The target is a DUF4842 domain-containing protein from bacteria, and the sequence shown may be a single domain of it. The binder is a minibinder of 68 residues. The structures and binding effects described here are all computed, not measured, and any of them could be wrong.

Target sequence: MRSFAQIDENNIVVNVAIFEDGLTPVDLGWSGWYETADNIRKNVAGPGSTFVPTADGYPLGLFHEPSPHNGWVLDANYDWQPPADKPYPEGFGEEGGTAWKWDDVMEDWFELTPIPEPE

Starting binder sequence: SEIKTVFLYTSNPYAISEEEIEKLKKELKKRGIYLVIIGVNNQESDKEEFEKLFEELASSSGILFFLN

Folding the sequences together gives this model.
């Protein structure tokens, strides 16, 4: 099975199709479809993903999702990052570490208060 | 011959133009391909338009599902 994403005139993915091996969109007369999978064009595409036709390290182009959070930016590798003045807190994502969440209204990190275990 | 399937995931019932639909019907029939149309993130108001899209393609064999 091979997956392909169709882009519109603004390079936004509008459709995804899955083809059995031995078929491609060209076989159906379809144009504007680009293969997407793990290790093909960086990220798996879905509706609303953006296609970047050419990028350093990605001669076939790449897909990236819409920003997951207000205030976030794409880095040079087309990965979403917090803005440079509000980097990931130290220990973010570590087991047993302080829990942090991004506040889309404040456009900043806030520390999650541990919820007491019920007794 | 072996039957081949294509799965189309779409949130937009108008994503395939009428010209593209006619070309698609010819290729599906010519090659004996089943087209499965899967509506995703669809509003109830869009279901009628998805059913129209499926009806346009029905002669090529296909199945319509909604995932919302």
């Amino acid at each position: 099975m091979r997956s392909f994403a169709q882009i519109d005139e603004n390079n936004i993915v509008v459709n995804v199709a899955i083809f059995e091996d031995g078929l491609t969109p060209v076989d159906l007369g379809w144009s504007g479809w680009y293969e997407t999978a793990d290790n093909i064009r960086k990220n798996v595409a879905g509706p609303g993903s953006t296609f970047v036709p050419t990028a350093d390290g990605y001669p076939l182009g790449l897909f990236h999702e819409p920003s997951p959070h207000n205030g976030w930016v794409l880095d040079a590798n087309y990965d979403w990052q917090p803005p440079a003045d509000k980097p990931y807190p130290e220990g973010f994502g570590e087991e047993g570490g302080t829990a942090w969440k991004w506040d889309d209204v404040m456009e900043d990190w806030f520390e999650l208060t541990p919820i007491p275990e019920p007794e | 011959s072996e039957i081949k399937t294509v799965f189309l995931y779409t949130s937009n019932p108008y994503a395939i133009s009428e010209e593209e639909i006619e070309k698609l019907k010819k290729e599906l029939k010519k090659r004996g391909i089943y087209l499965v149309i899967i509506g995703v993130n669809n509003q109830e108001s869009d279901k009628e338009e998805f059913e129209k899209l499926f009806e346009e393609l029905a002669s090529s064999s296909g199945i319509l599902f909604f995932l919302n």

The target site centres on a strand, N15 to F19, and runs through a loop (E20, D21, L23) into a short helix at D27 and L28, with W30 and W33 beyond. It is largely greasy, with acidic residues at E20, D21 and D27. In the starting model, the binder's first strand lay along the target strand: T5, F7 and Y9 paired through their backbones with the target's E20, I18 and V16. Binder V6 packed against F19, L8 against N15, and K4 and I33 against L23. From the binder's first helix, L24 met W30 and R31 met D27.

**Candidate 1: Y14E and R31E**

This candidate carried two substitutions. Binder Y14, in a loop, had no steady target contact. R31, on the first helix, made a salt bridge with the target's D27, packed against it and hydrogen-bonded to its backbone. Computed binding went down, and the starting design remained the working design. Neither new residue was placed reliably. R31E put a negative charge near an acidic residue, a likely problem, but the pair was not separated.

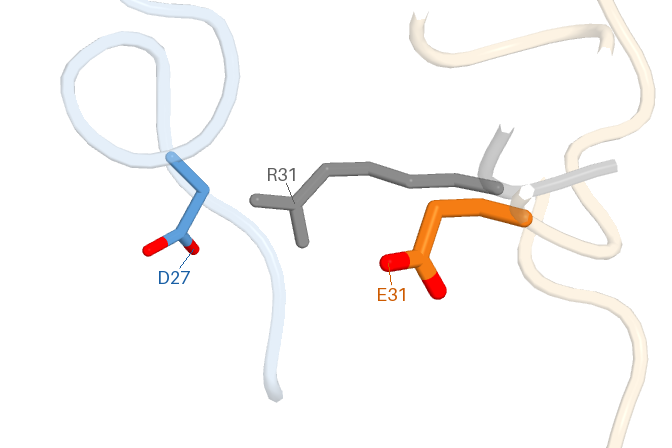
R31E, with the old side chain in gray, the new one in orange and the target's D27 in blue. In every panel, a dashed line is a polar contact in that particular model; the text follows the consensus of the predictions, so the two can differ.

**Candidate 2: R31K**

The same helix position was changed alone, with R31 still making its salt bridge, packing and backbone hydrogen bond at the target's D27. Computed binding went up, and R31K was carried forward. K31 kept the salt bridge and the hydrogen bond but not the packing. Elsewhere, T5 gained a side-chain hydrogen bond to E20 and V6 reached L28, while Y9 lost its packing on V16. Keeping the positive charge probably mattered; why lysine outscored arginine is not clear from the contacts.

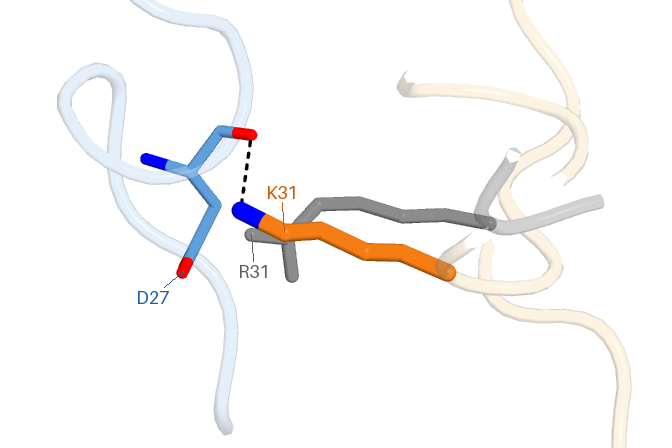
R31K beside the target's D27.

**Candidate 3: T10Q**

Binder T10, at the end of the first strand, hydrogen-bonded to the target's N15. With glutamine there, the candidate scored below the working design, which was kept. Q10 only grazed N15. The neighbouring S11 and N12 formed backbone hydrogen bonds to N15, and S11 also met P47, but F7 lost its packing on I18. The longer side chain, though still polar, seems to have suited this edge less well.

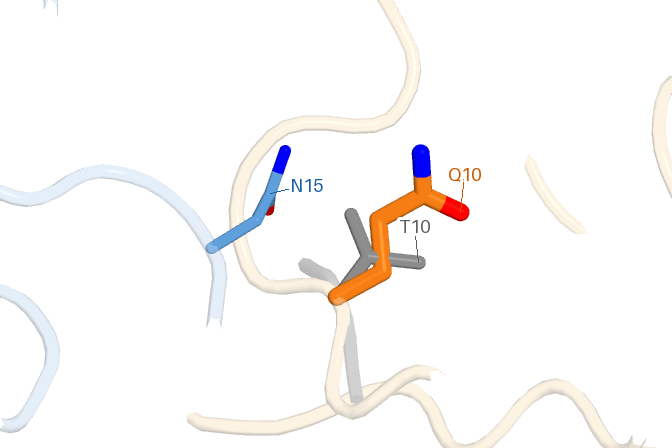
T10Q beside the target's N15.

**Candidate 4: Y9S**

Binder Y9, in the first strand, paired with V16 through its backbone and laid its ring against I18. Serine replaced it. The predicted loss was large, and the substitution was dropped. S9 had no dependable placement against the target. A small polar side chain probably could not replace the ring's greasy contact.

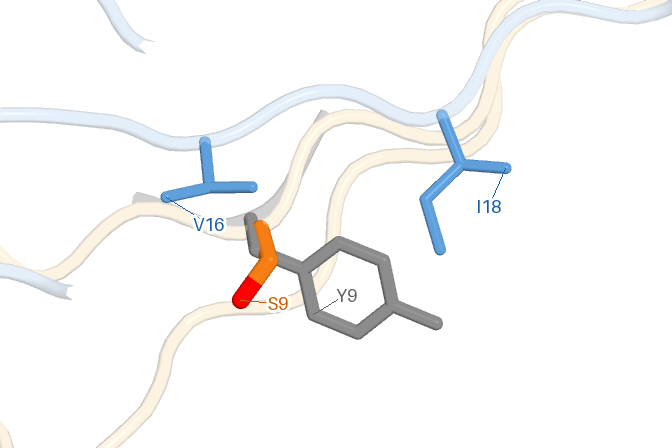
Y9S near the target's V16 and I18.

**Candidate 5: E27Y**

Binder E27, on the first helix, made only a glancing contact with the target's D27. Tyrosine took its place. Predicted affinity was far lower, so E27 stayed. The model gave no trustworthy position for Y27. Its bulky ring may have been too large for this part of the interface, though without a reliable pose that is only a guess.

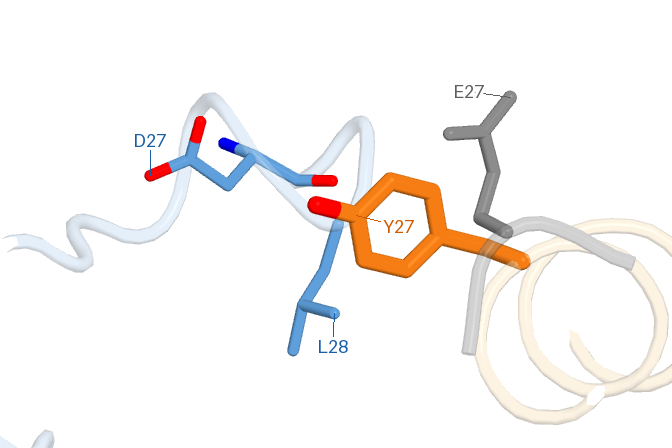
E27Y laid onto the earlier design's pose, with the target's D27 and L28.

**Candidate 6: K31N**

Binder K31 held D27 by a salt bridge and a hydrogen bond to its backbone. Asparagine is polar but uncharged. Computed binding went down, and K31 was retained. N31 kept the backbone hydrogen bond and lost the salt bridge, while the binder's E27 gained packing on L28. The missing positive charge is the likeliest reason for the loss.

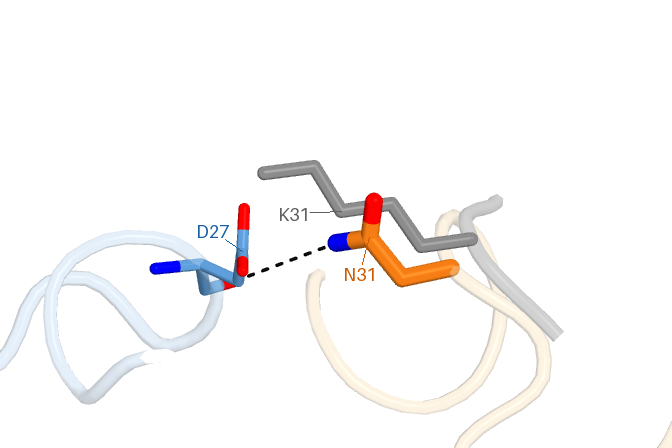
K31N beside the target's D27.

**Candidate 7: E27I**

This substitution returned to binder position 27, where glutamate still did little more than brush the target's D27. Isoleucine brought a predicted gain, and E27I joined the working design. I27 packed against the target's L28. A greasy side chain without a ring probably suits that leucine better than either a charged one or bulky tyrosine.

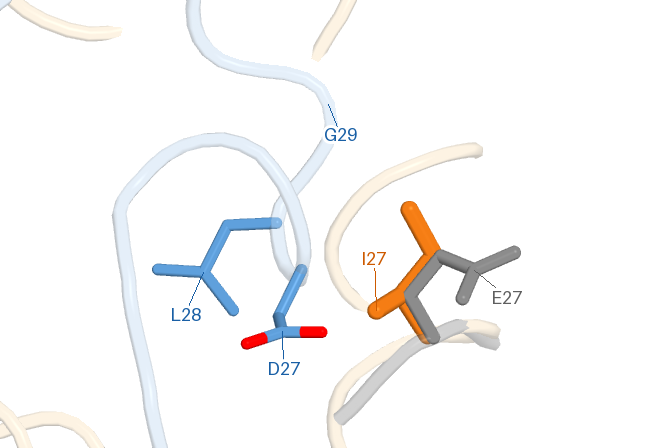
E27I with the target's D27, L28 and G29.

**Candidate 8: L8V**

By now binder L8, in the middle of the first strand, packed against the target's W33. Valine is also greasy, but shorter. The candidate scored below the working design, and L8 was kept. V8 touched W30 instead of W33. The smaller side chain probably filled the space beside the tryptophans less well.

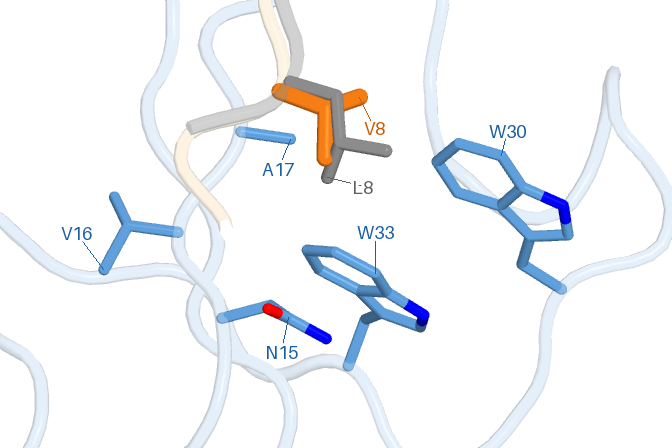
L8V among the target's N15, V16, A17, W30 and W33.

**Candidate 9: I3V**

Binder I3 sits in the loop before the first strand, where it made slight contact with E20. Valine removed a little bulk. Computed binding was essentially unchanged, and I3 stayed. V3 made the same slight contact, so a small trim at this margin of the interface appears to matter little.

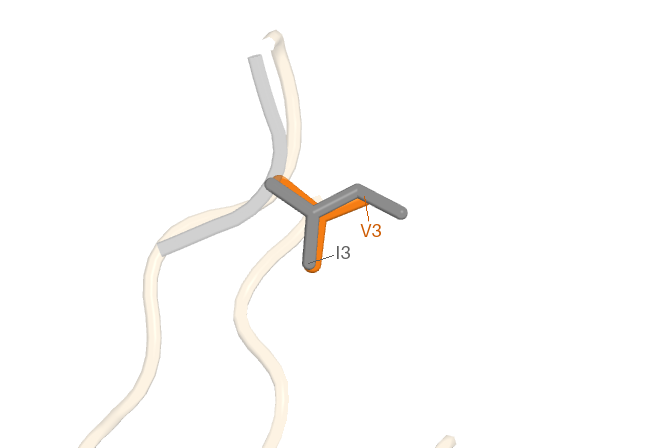
I3V, with no target residue close enough to be drawn.

**Candidate 10: Y9L**

Binder Y9 was still paired with V16 and packed on I18. Leucine kept the position greasy but removed the ring. Predicted affinity was lower, and tyrosine remained. L9 preserved the backbone pairing with V16 but lost the packing on I18. The larger aromatic surface is probably what this position needs, since neither serine nor leucine matched it.

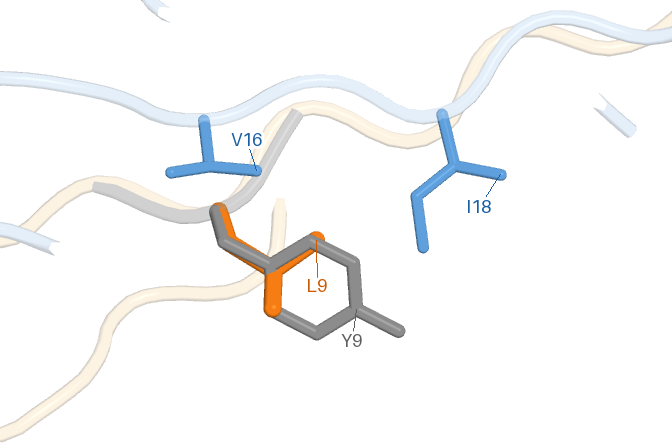
Y9L near the target's V16 and I18.

**Candidate 11: V6R**

Binder V6, in the first strand, packed against the target's F19 and L28. Arginine is longer and charged. Computed binding went down sharply, and V6 was kept. R6 could not be placed with confidence. A charged side chain was probably a poor exchange for a compact one resting on two greasy residues.

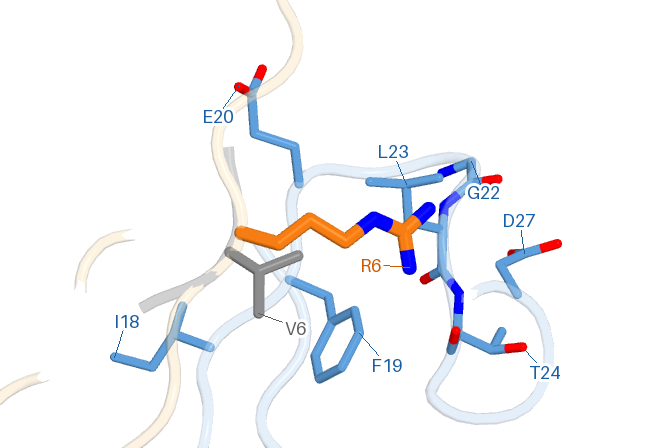
V6R laid onto the earlier design's pose, with the target's I18, F19, E20, G22, L23, T24 and D27.

**Candidate 12: L8Q and I33L**

Two substitutions came together. Binder L8 packed on W33, and I33, in the second strand, packed on L23 and L28. The candidate scored far below the working design, and both changes were dropped. Neither residue had a reliable pose. Polar glutamine facing tryptophan is the more suspect change, but the pair cannot be divided.

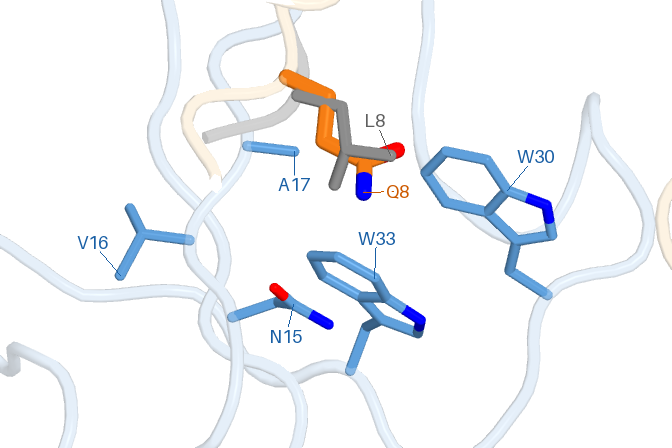
L8Q among the target's N15, V16, A17, W30 and W33.

**Candidate 13: F7Y**

Binder F7 paired with the target's I18 through its backbone and packed against the same residue. Tyrosine kept the ring and added a hydroxyl. Predicted affinity barely moved, and F7 stayed. Y7 made both contacts again, which suggests that the ring matters here and the hydroxyl neither helps nor hurts much.

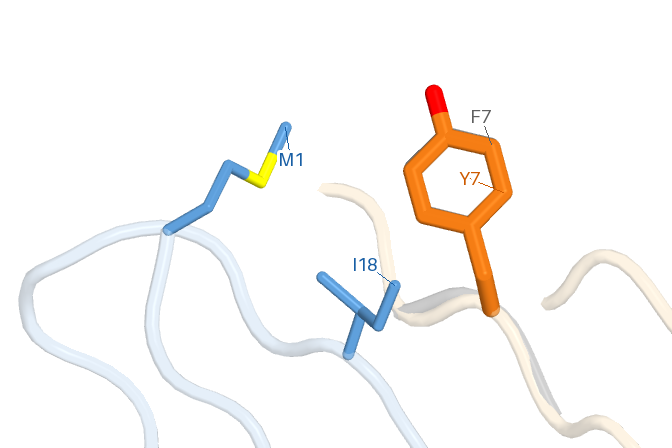
F7Y near the target's M1 and I18.

**Candidate 14: K30E**

Binder K30 is on the first helix, next to K31, but had no steady contact with the target. Glutamate reversed its charge. Computed binding held level, and K30 was retained. E30 made no steady contact either, which probably explains why the reversal had so little effect.

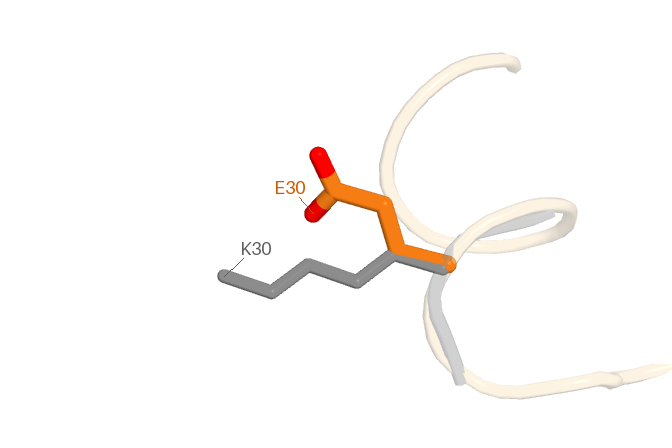
K30E, with no target residue close enough to be drawn.

**Candidate 15: V40L and I63A**

Binder V40, in the second strand, and I63, in the third, both lacked steady target contacts. They were replaced together by leucine and alanine. The result was a predicted gain, and both substitutions entered the working design. L40 now grazed P47, while A63 still touched nothing steadily. So slight a contact hardly explains the gain, and credit cannot be split between the two.

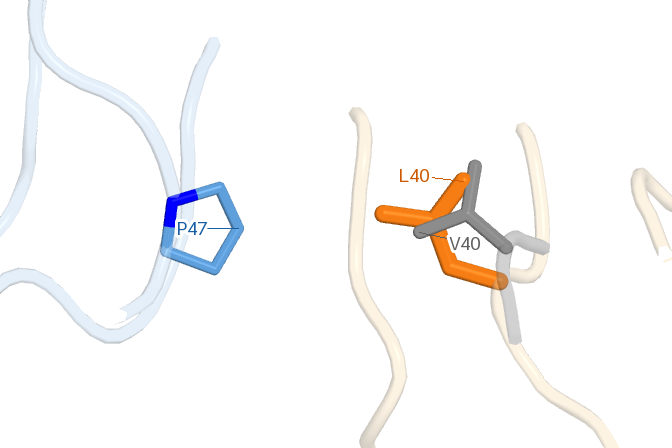
V40L beside the target's P47.

**Candidate 16: A15I**

Binder A15, in the loop after the first strand, lightly touched the target's N15. Isoleucine was much larger. Computed binding came out about even, and A15 was kept. I15 packed on N15, but L24 lost its packing on W30 and K31 lost its salt bridge with D27. The new contact may simply have been offset by those losses.

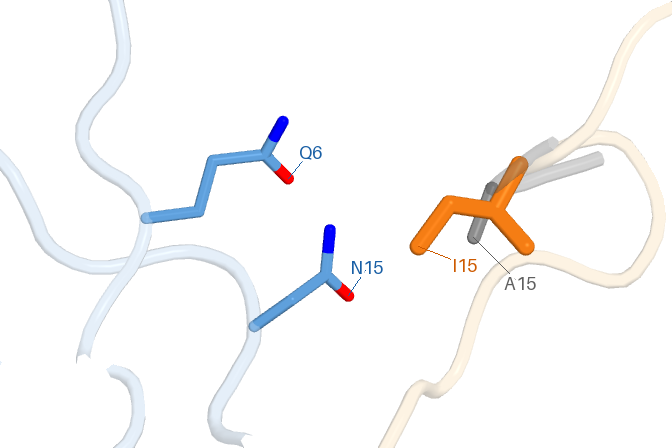
A15I near the target's Q6 and N15.

**Candidate 17: S11A**

Binder S11, also in that loop, only skimmed the target's N15. Alanine removed its hydroxyl. The candidate scored level with the working design, which did not change. A11 skimmed N15 just as before, though T5 lost its side-chain hydrogen bond to E20. The hydroxyl at position 11 probably contributed little.

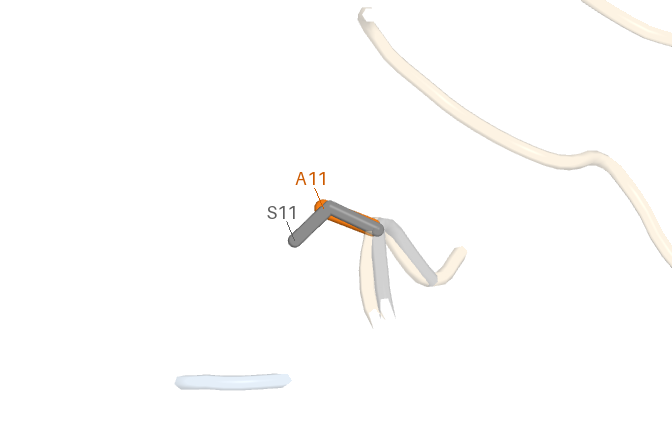
S11A, with no target residue close enough to be drawn.

**Candidate 18: T5S and L8P**

Binder T5 paired with E20 through its backbone, and its side chain also packed on and hydrogen-bonded to that residue. L8 packed on both W30 and W33. Serine and proline replaced them. The predicted loss was large, and neither was carried forward. Both residues lacked a credible pose. Proline commonly disrupts strands, so L8P is the likelier culprit, but T5S was not tested alone.

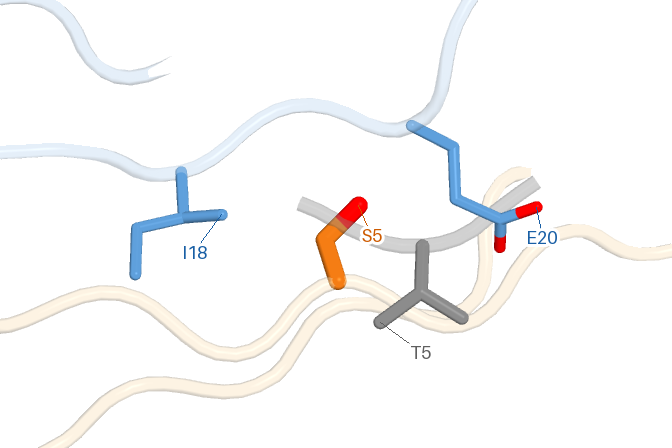
T5S laid onto the earlier design's pose, with the target's I18 and E20.

**Candidate 19: L24I and I33R**

Binder L24, on the first helix, packed on L28 and W30, while I33 packed on L23. Isoleucine and arginine replaced them. Predicted affinity fell steeply, and the working design stood. Neither new residue was confidently placed. A charged arginine facing leucine is a plausible cause, but the share due to L24I is unknown.

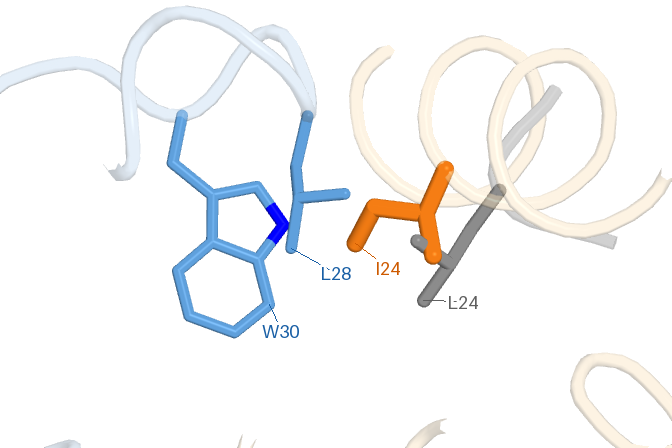
L24I near the target's L28 and W30.

**The final design**

The best design overall was the one reached with V40L and I63A, which also carries R31K and E27I. Its computed binding was far above that of the starting design.

Final binder sequence: SEIKTVFLYTSNPYAISEEEIEKLKKILKKKGIYLVIIGLNNQESDKEEFEKLFEELASSSGALFFLN

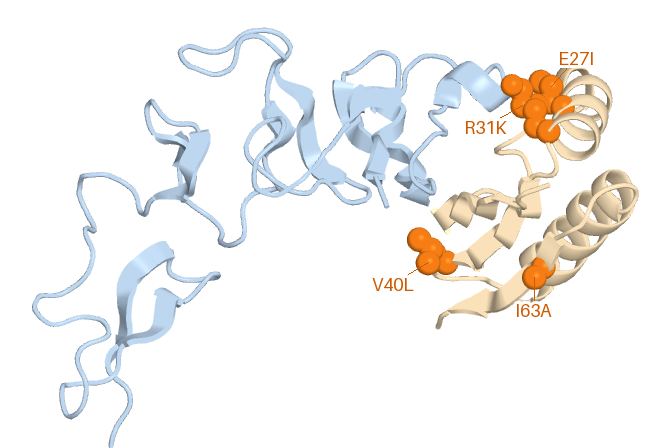
The whole final complex, with the target in pale blue, the binder in pale orange and the side chains that differ from the start as orange spheres.

**What this target wants from a binder**

The predictions favor a binder strand laid along the target's N15 to E20, with T5, F7 and Y9 pairing through their backbones. Position 9 favors tyrosine over leucine or serine, while position 7 accepts phenylalanine or tyrosine. Position 6 favors a compact greasy residue against F19 and L28, not arginine. Position 8 favors leucine beside W30 and W33: valine alone scored lower, and glutamine and proline each appeared in much poorer pairs. At the strand's end, T10 suits N15 better than glutamine does.

On the helix, position 31 favors a positive charge facing D27, with lysine ahead of arginine; asparagine scored lower, as did glutamate in a pair. Position 27 favors isoleucine against L28, not tyrosine. L24 and I33 make greasy contacts worth keeping, though their substitutions were only tried in pairs. Positions 3, 11, 15 and 30 tolerated the changes tried, so they offer room for other needs. Above all, the predictions advise against placing polar or charged side chains where the binder meets the target's greasy residues.